A phenylalanine sits among the helices of this site, its ring offering a nonpolar surface next to polar side chains and loops. The target is a PIN domain nuclease from the Bacteroidota/Chlorobiota group, part of a toxin-antitoxin system, and the binder is a nanobody. Every structure and binding outcome here is a computer prediction, not a measurement.

Target: MPFLLDTHTFIWFINGDPNLPKGVIKEIQSLKNQCFISIASIWEIAIKSKLGKLSFSGGFDKLEEFLTENQIEILPITFNHIQTLNELDFQHRDPFDRILIAQGISEKITILTMDQNFKLYNVTVLW

Starting nanobody: DVQLVESGGGLVQPGGSLRLSCAASESLFRRFFMAWYRQGPGEQRELVAVIFFFGGTYYADSVKGRFTISRDNAKNMVYLLMSNLRPEDTAVYYCNRLYMEPWGQGTQVTVSS

Backbone model:
Amino acid sequence: MPFLLDTHTFIWFINGDPNLPKGVIKEIQSLKNQCFISIASIWEIAIKSKLGKLSFSGGFDKLEEFLTENQIEILPITFNHIQTLNELDFQHRDPFDRILIAQGISEKITILTMDQNFKLYNVTVLW
Amino acid sequence: DVQLVESGGGLVQPGGSLRLSCAASESLFRRFFMAWYRQGPGEQRELVAVIFFFGGTYYADSVKGRFTISRDNAKNMVYLLMSNLRPEDTAVYYCNRLYMEPWGQGTQVTVSS
């Protein structure tokens, strides 16, 4: 089953954060599941890390190694994703969240997120 | 599923030390949350220690300061170094990815005089 990790879920997984729910940990670790991270989440991580608002084990330079070793694929942004984004209601202003929602709708992929505001849109979420 | 084989258990006197090993049959996909559990006689299985890919760790309060979890990613090995062992540490010890099933046979640790 394909899953798209939101930025916080990914950072919690990298850091081994104990607040990550057992059910989410099981889904990410299952060999039956394919895990993705949006290129938008990578961009958000770069920004917040540079601003000192985000820290994670190994630093930004280790991120590619982590993705490769855990077979977490980067989901690129396509024109179709932007078309979907352009149709979203402005119920949520975070541009990183909005593009993730658009990708989830367009690709019909379940998003692993704690943020209940994602449920306001036509996207499947798991937490 | 990935096969994990525990070894290194045995009989040891109180205050002694023992190192458990966990060997993977193949390179682990998504092996960031490796854990040791234990189950004593008549008890439920409990989490003992966790190690993350970049070396962060977690320990149950009952073993903090006495047990050390480590990993060798090149060899697909996870270790549990147990020091200052007590009779209460007597259990079958299991290695697994955190919260995953199924369980292996485990390795018996017995601490008695």

Numbering is sequential along each chain, not by an antibody scheme. That phenylalanine is target F13, initially met by binder F33 in CDR1. CDR2 reaches target G16 and F66, while CDR3 lies along the helix from K22 to Q29. Each design makes substitutions in the parent sequence, the best binder so far.

## Design 1: R97L and M100H

The predicted affinity of the R97L/M100H variant comes out behind that of the parent sequence. In CDR3, R97 grazes target Q29, and M100 rests against K26 and Q29. The variant cannot be placed reliably, so neither substitution can be singled out.

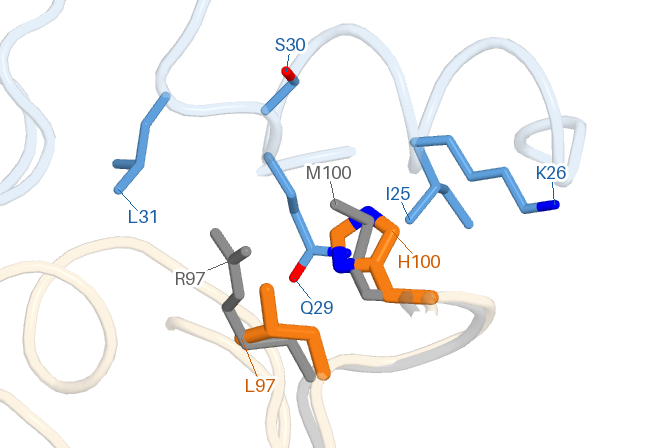
R97L and M100H laid onto the parent's pose near target K26 and Q29, with old side chains gray, new ones orange and target residues blue. The close-ups each come from a single predicted structure, whose polar contacts are dashed; a bond that most other predictions lack is treated as absent in the text.

## Design 2: F33V and R97T

When F33V and R97T are modeled, the complex is destabilized. Binder F33 covers target F13, G16 and I25, and R97 brushes Q29. Valine may be too small for that patch, but the variant's pose is uncertain.

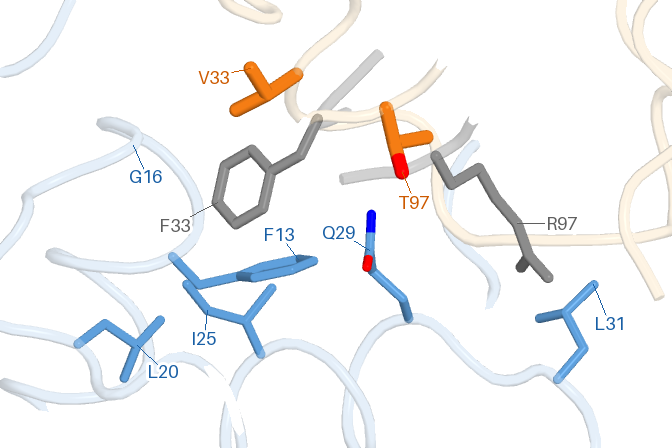
F33V and R97T with target F13, I25 and Q29.

## Design 3: F32I

After F32I, the binder is predicted to bind much tighter. In CDR1, F32 has no lasting contact, whereas isoleucine nestles against target F13, F66 and N70. Binder R30 also gains a hydrogen bond to the target Q71 backbone, F33 reaches L20, and R97 settles against Q29. The compact, branched side chain seems to fit where a ring does not, seating the whole loop. F32I joins the parent sequence.

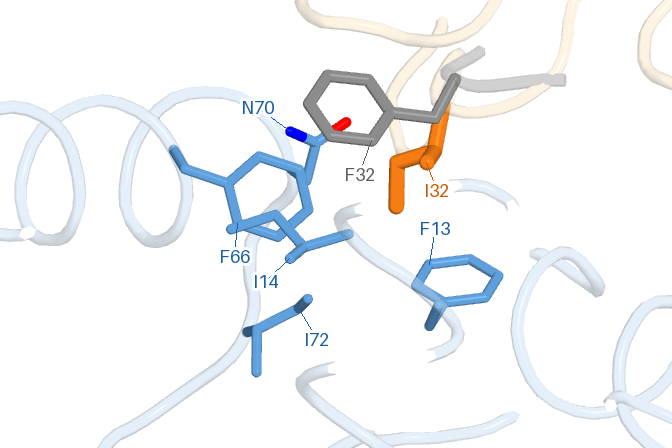
F32I with target F13, F66 and N70.

## Design 4: G56S

G56S probably impairs binding severely in the model. Neither residue at this CDR2 position holds a contact with the target, so contacts do not explain the result.

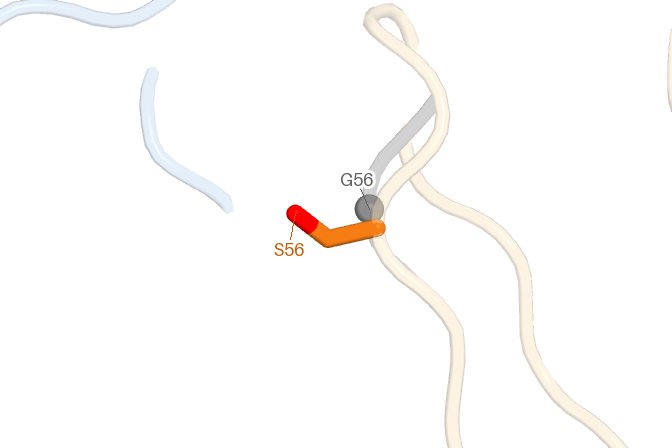
G56S, with no target residue close enough to draw.

## Design 5: F33I and L98V

F33I with L98V versus the parent sequence: a large predicted advantage to the parent. Binder F33 spans target F13, G16, L20 and I25, and both F33 and L98 hydrogen-bond to Q29 through their backbones. Branching close to the backbone might disturb those bonds, though no dependable pose emerges to check this.

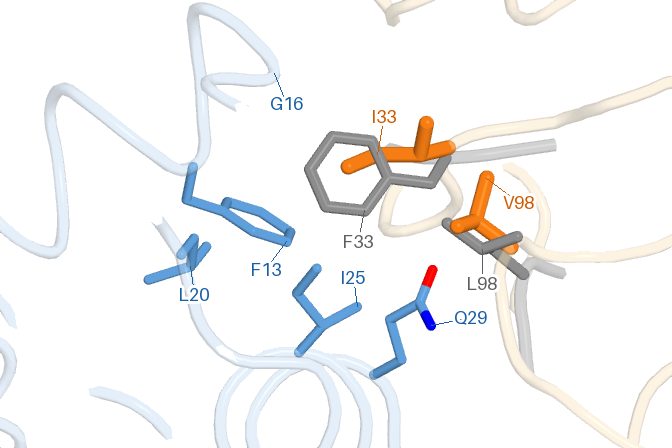
F33I and L98V with target F13, I25 and Q29.

## Design 6: R30P and I32V

The complex bearing R30P and I32V is predicted to be far looser than with the parent sequence. Binder R30 hydrogen-bonds to the backbone of target S30, N33, N70 and Q71; proline, having no donor, merely leans on L31, N70 and Q71. V32 loses the F13/F66 patch, and the binder shifts. Either substitution could be responsible.

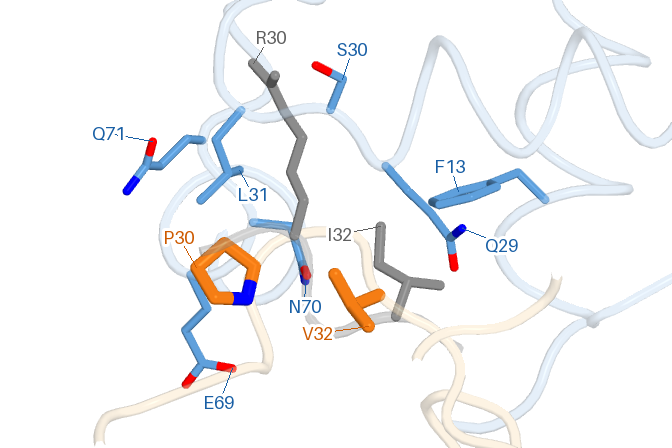
R30P and I32V with target F13, N70 and Q71.

## Design 7: F29P and Y99I

The computed affinity of the F29P/Y99I variant falls far behind. Binder F29 lies against target L31 and Q71, and Y99 against K22, I25 and K26. Both rings disappear together, and the model finds no trustworthy placement.

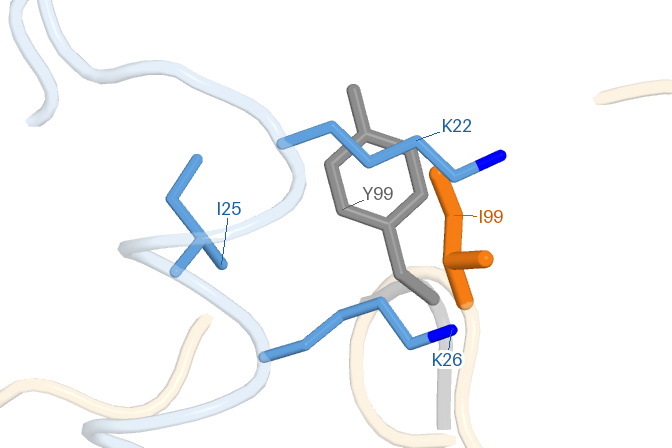
Y99I laid onto the parent's pose beside target K22, I25 and K26.

## Design 8: F33L and R97Q

Modeling F33L with R97Q destabilizes the complex. Leucine retains target F13, I25 and Q29 but misses G16 and L20. Glutamine loses R97's hydrogen bond to the Q29 backbone and its contact with L31. Both replacements appear to lack reach.

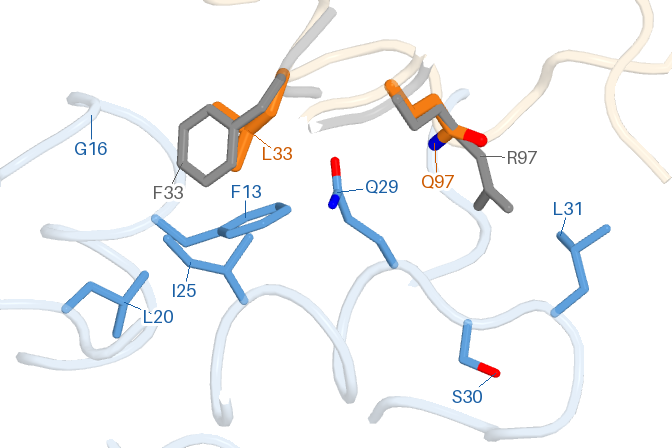
F33L and R97Q with target F13, L20, Q29 and L31.

## Design 9: F52A and Y58K

After F52A and Y58K, tighter binding is expected. In CDR2, F52 presses on target G16, which alanine only skims; K58 brushes P18, where tyrosine had no stable contact. Binder R31 gains a hydrogen bond to the target E69 backbone, and the I32 backbone bonds to Q29. Less bulk may let CDR1 settle, but the substitutions cannot be separated. Both are carried forward.

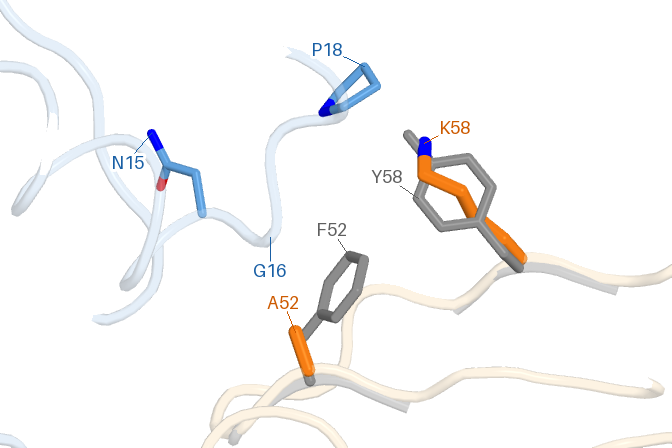
F52A and Y58K with target G16 and P18.

## Design 10: F33N

F33N probably costs a great deal of predicted binding. No reliable pose remains once the ring leaves target F13, G16, L20 and I25. This substitution stands alone, and it suggests that a small polar amide cannot replace broad nonpolar coverage.

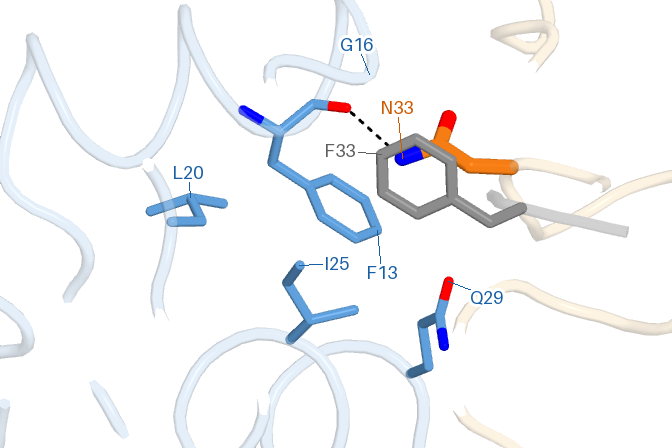
F33N with target F13, G16, L20 and I25.

## Design 11: I32D

I32D versus the parent sequence: the prediction strongly favors the parent. Aspartate would bury a charge against target F13 and F66, where isoleucine sits. That is a plausible penalty, although the variant's placement is unresolved.

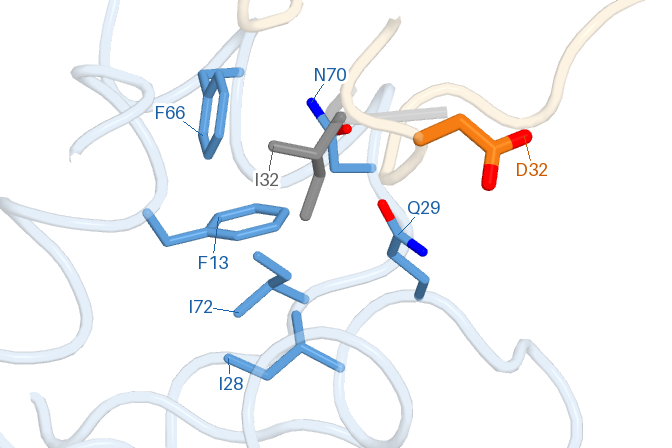
I32D with target F13, F66 and N70.

## Design 12: L28S and G56S

The modeled complex bearing L28S and G56S is likely tighter than with the parent sequence. In CDR1, L28's contact with target E69 gives way to a hydrogen bond from the S28 backbone to Q71. S56 now grazes target N15 and G16. G56S alone fared badly in an earlier parent, so its effect may depend on context, or L28S may outweigh it. Both are kept.

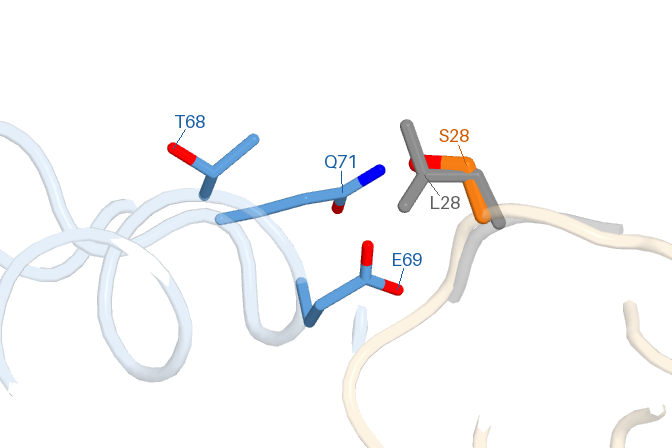
L28S with target E69 and Q71.

## Design 13: F29L and M100E

The predicted affinity of the F29L/M100E variant trails the parent's. Either residue at binder position 29 makes only glancing contact. M100 lies along target K26, Q29 and S30, whereas glutamate hardly engages them, despite the positive K26. Binder R31 also loses its bond to the E69 backbone. Lost methionine packing may matter, but it is not isolated.

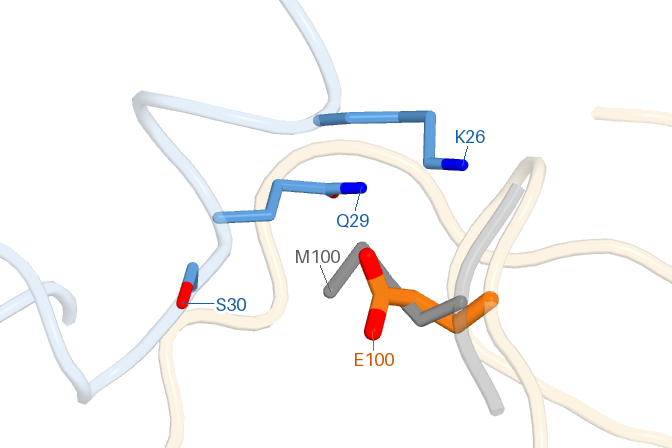
M100E with target K26, Q29 and S30.

## Design 14: R30K

When R30K is modeled, the stability of the complex is about unchanged. Lysine keeps arginine's hydrogen bonds to the backbone of target I28, S30 and N33, but not those to N70 and Q71. A long, positive donor seems sufficient. The parent sequence retains arginine.

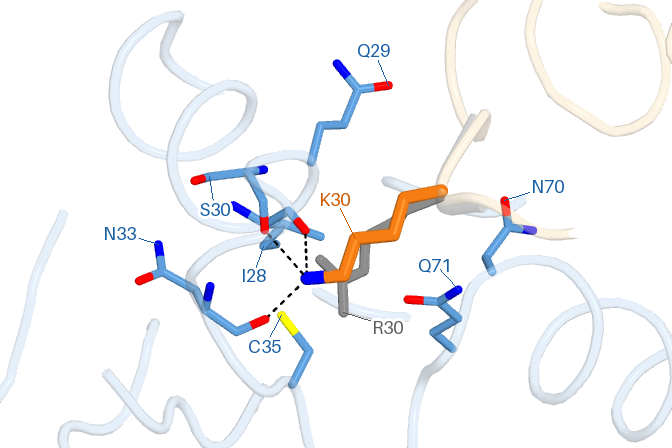
R30K with target I28, S30, N33, N70 and Q71.

## Design 15: Y99R

After Y99R, the binder is expected to bind much more loosely. Tyrosine lies across target K22, I25 and K26, while arginine keeps only K22 and brings like charges together. Repulsion and lost packing probably both contribute.

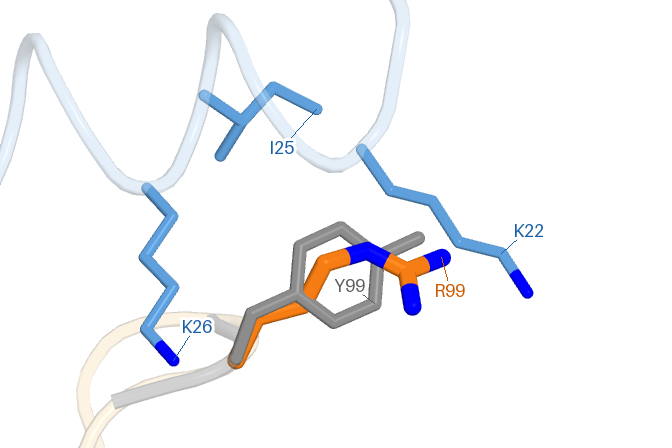
Y99R with target K22, I25 and K26.

## Design 16: I32N and Y99R

Together, I32N and Y99R probably impair modeled binding sharply. Asparagine replaces a nonpolar contact with target F13 and F66, and the pose becomes uncertain. Y99R is already costly alone, so this says little about asparagine.

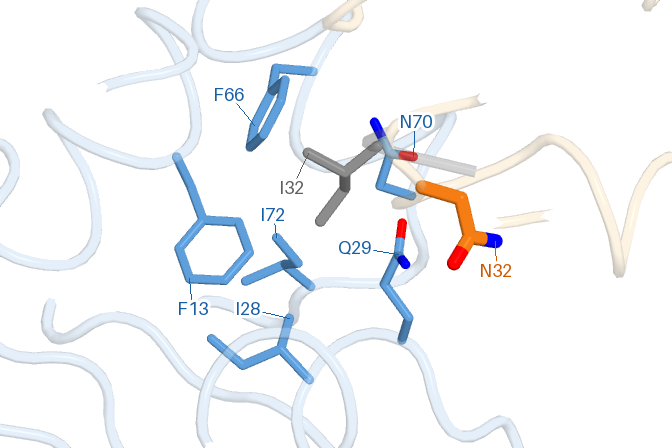
I32N laid onto the parent's pose near target F13, F66 and N70.

## Design 17: I32T and F54H

I32T with F54H versus the parent sequence: a wide predicted margin for the parent. Threonine only grazes target F13 and Q29, giving up F66 and N70. In CDR2, histidine keeps F54's contacts with target I14 and F66 but trades K62 for S57. Both replacements are more polar, which may suit this surface poorly.

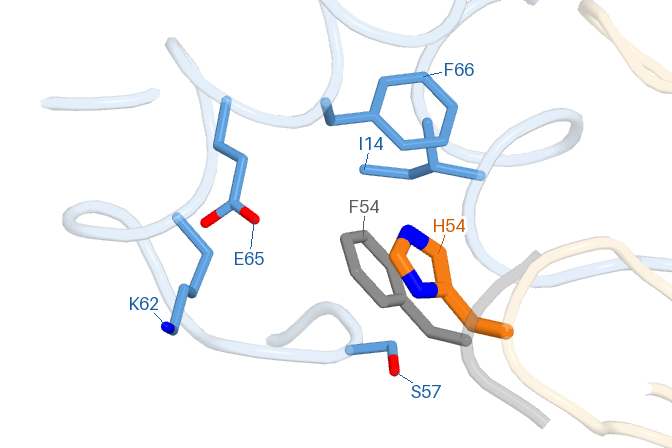
I32T and F54H: a close-up of F54H with target I14, S57, K62 and F66.

## Design 18: F33H and F54V

The complex bearing F33H and F54V is computed to be much looser. The binder gives up its phenyl rings beside target F13 and F66, and no credible pose is found. Histidine's polarity and valine's small size are both candidate causes.

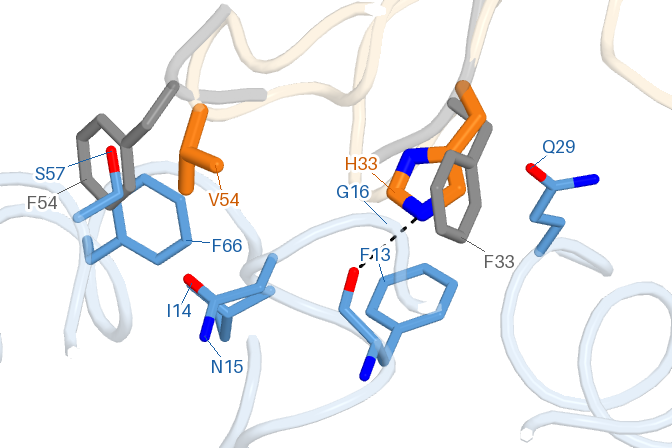
F33H and F54V with target F13, I14 and F66.

## Design 19: A52N

The predicted affinity of the A52N variant comes out far behind. Alanine skims target G16, while asparagine adds a hydrogen bond to the I14 backbone. However, binder S28 and R31 lose their bonds to target Q71 and the E69 backbone, respectively. The new bond apparently comes at the expense of CDR1's seating.

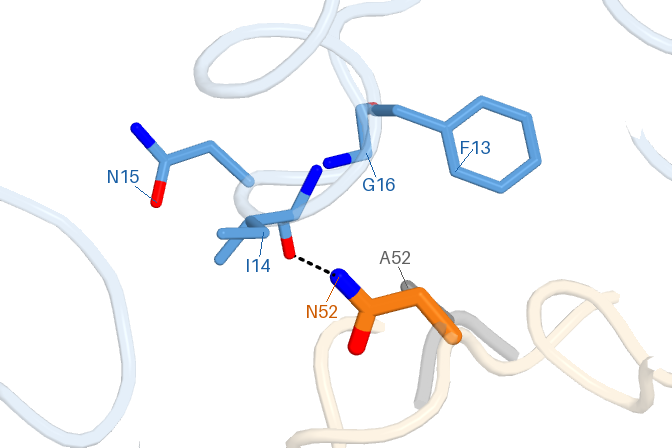
A52N with target I14 and G16.

## What the target wants

The best design overall is design 12, carrying L28S, F32I, F52A, G56S and Y58K. It is predicted to bind far better than the start, with a confidently modeled interface.

Final nanobody: DVQLVESGGGLVQPGGSLRLSCAASESSFRRIFMAWYRQGPGEQRELVAVIAFFGSTKYADSVKGRFTISRDNAKNMVYLLMSNLRPEDTAVYYCNRLYMEPWGQGTQVTVSS

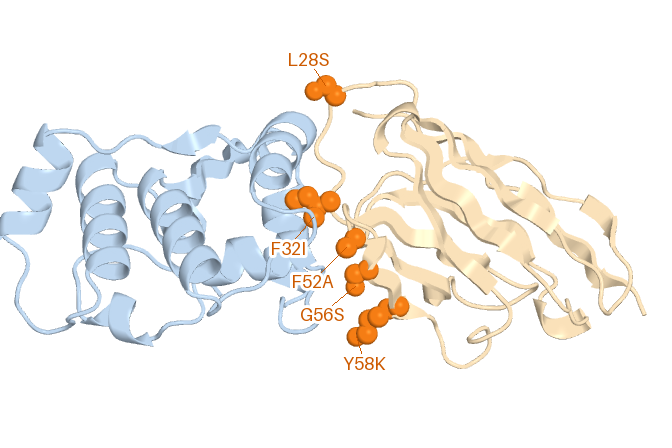
The final complex, target pale blue and binder pale orange, with side chains that differ from the start as orange spheres.

The predictions favor a nonpolar center: isoleucine at binder position 32 against target F13 and F66, and phenylalanine at 33 across F13, G16, L20 and I25. Around it, they favor arginine or lysine at binder 30 to bond with the target backbone, and tyrosine at 99 along K22, I25 and K26. The binder backbone at 32, 33 and 98 bonds to target Q29, and binder R31 forms a salt bridge with E69. Binder F54, R97 and M100 appear worth keeping, and alanine suits 52, though these preferences rest largely on paired substitutions.

The predictions argue against polar or charged residues in the center, a positive charge facing target K22, and extra hydrogen bonds that unsettle CDR1.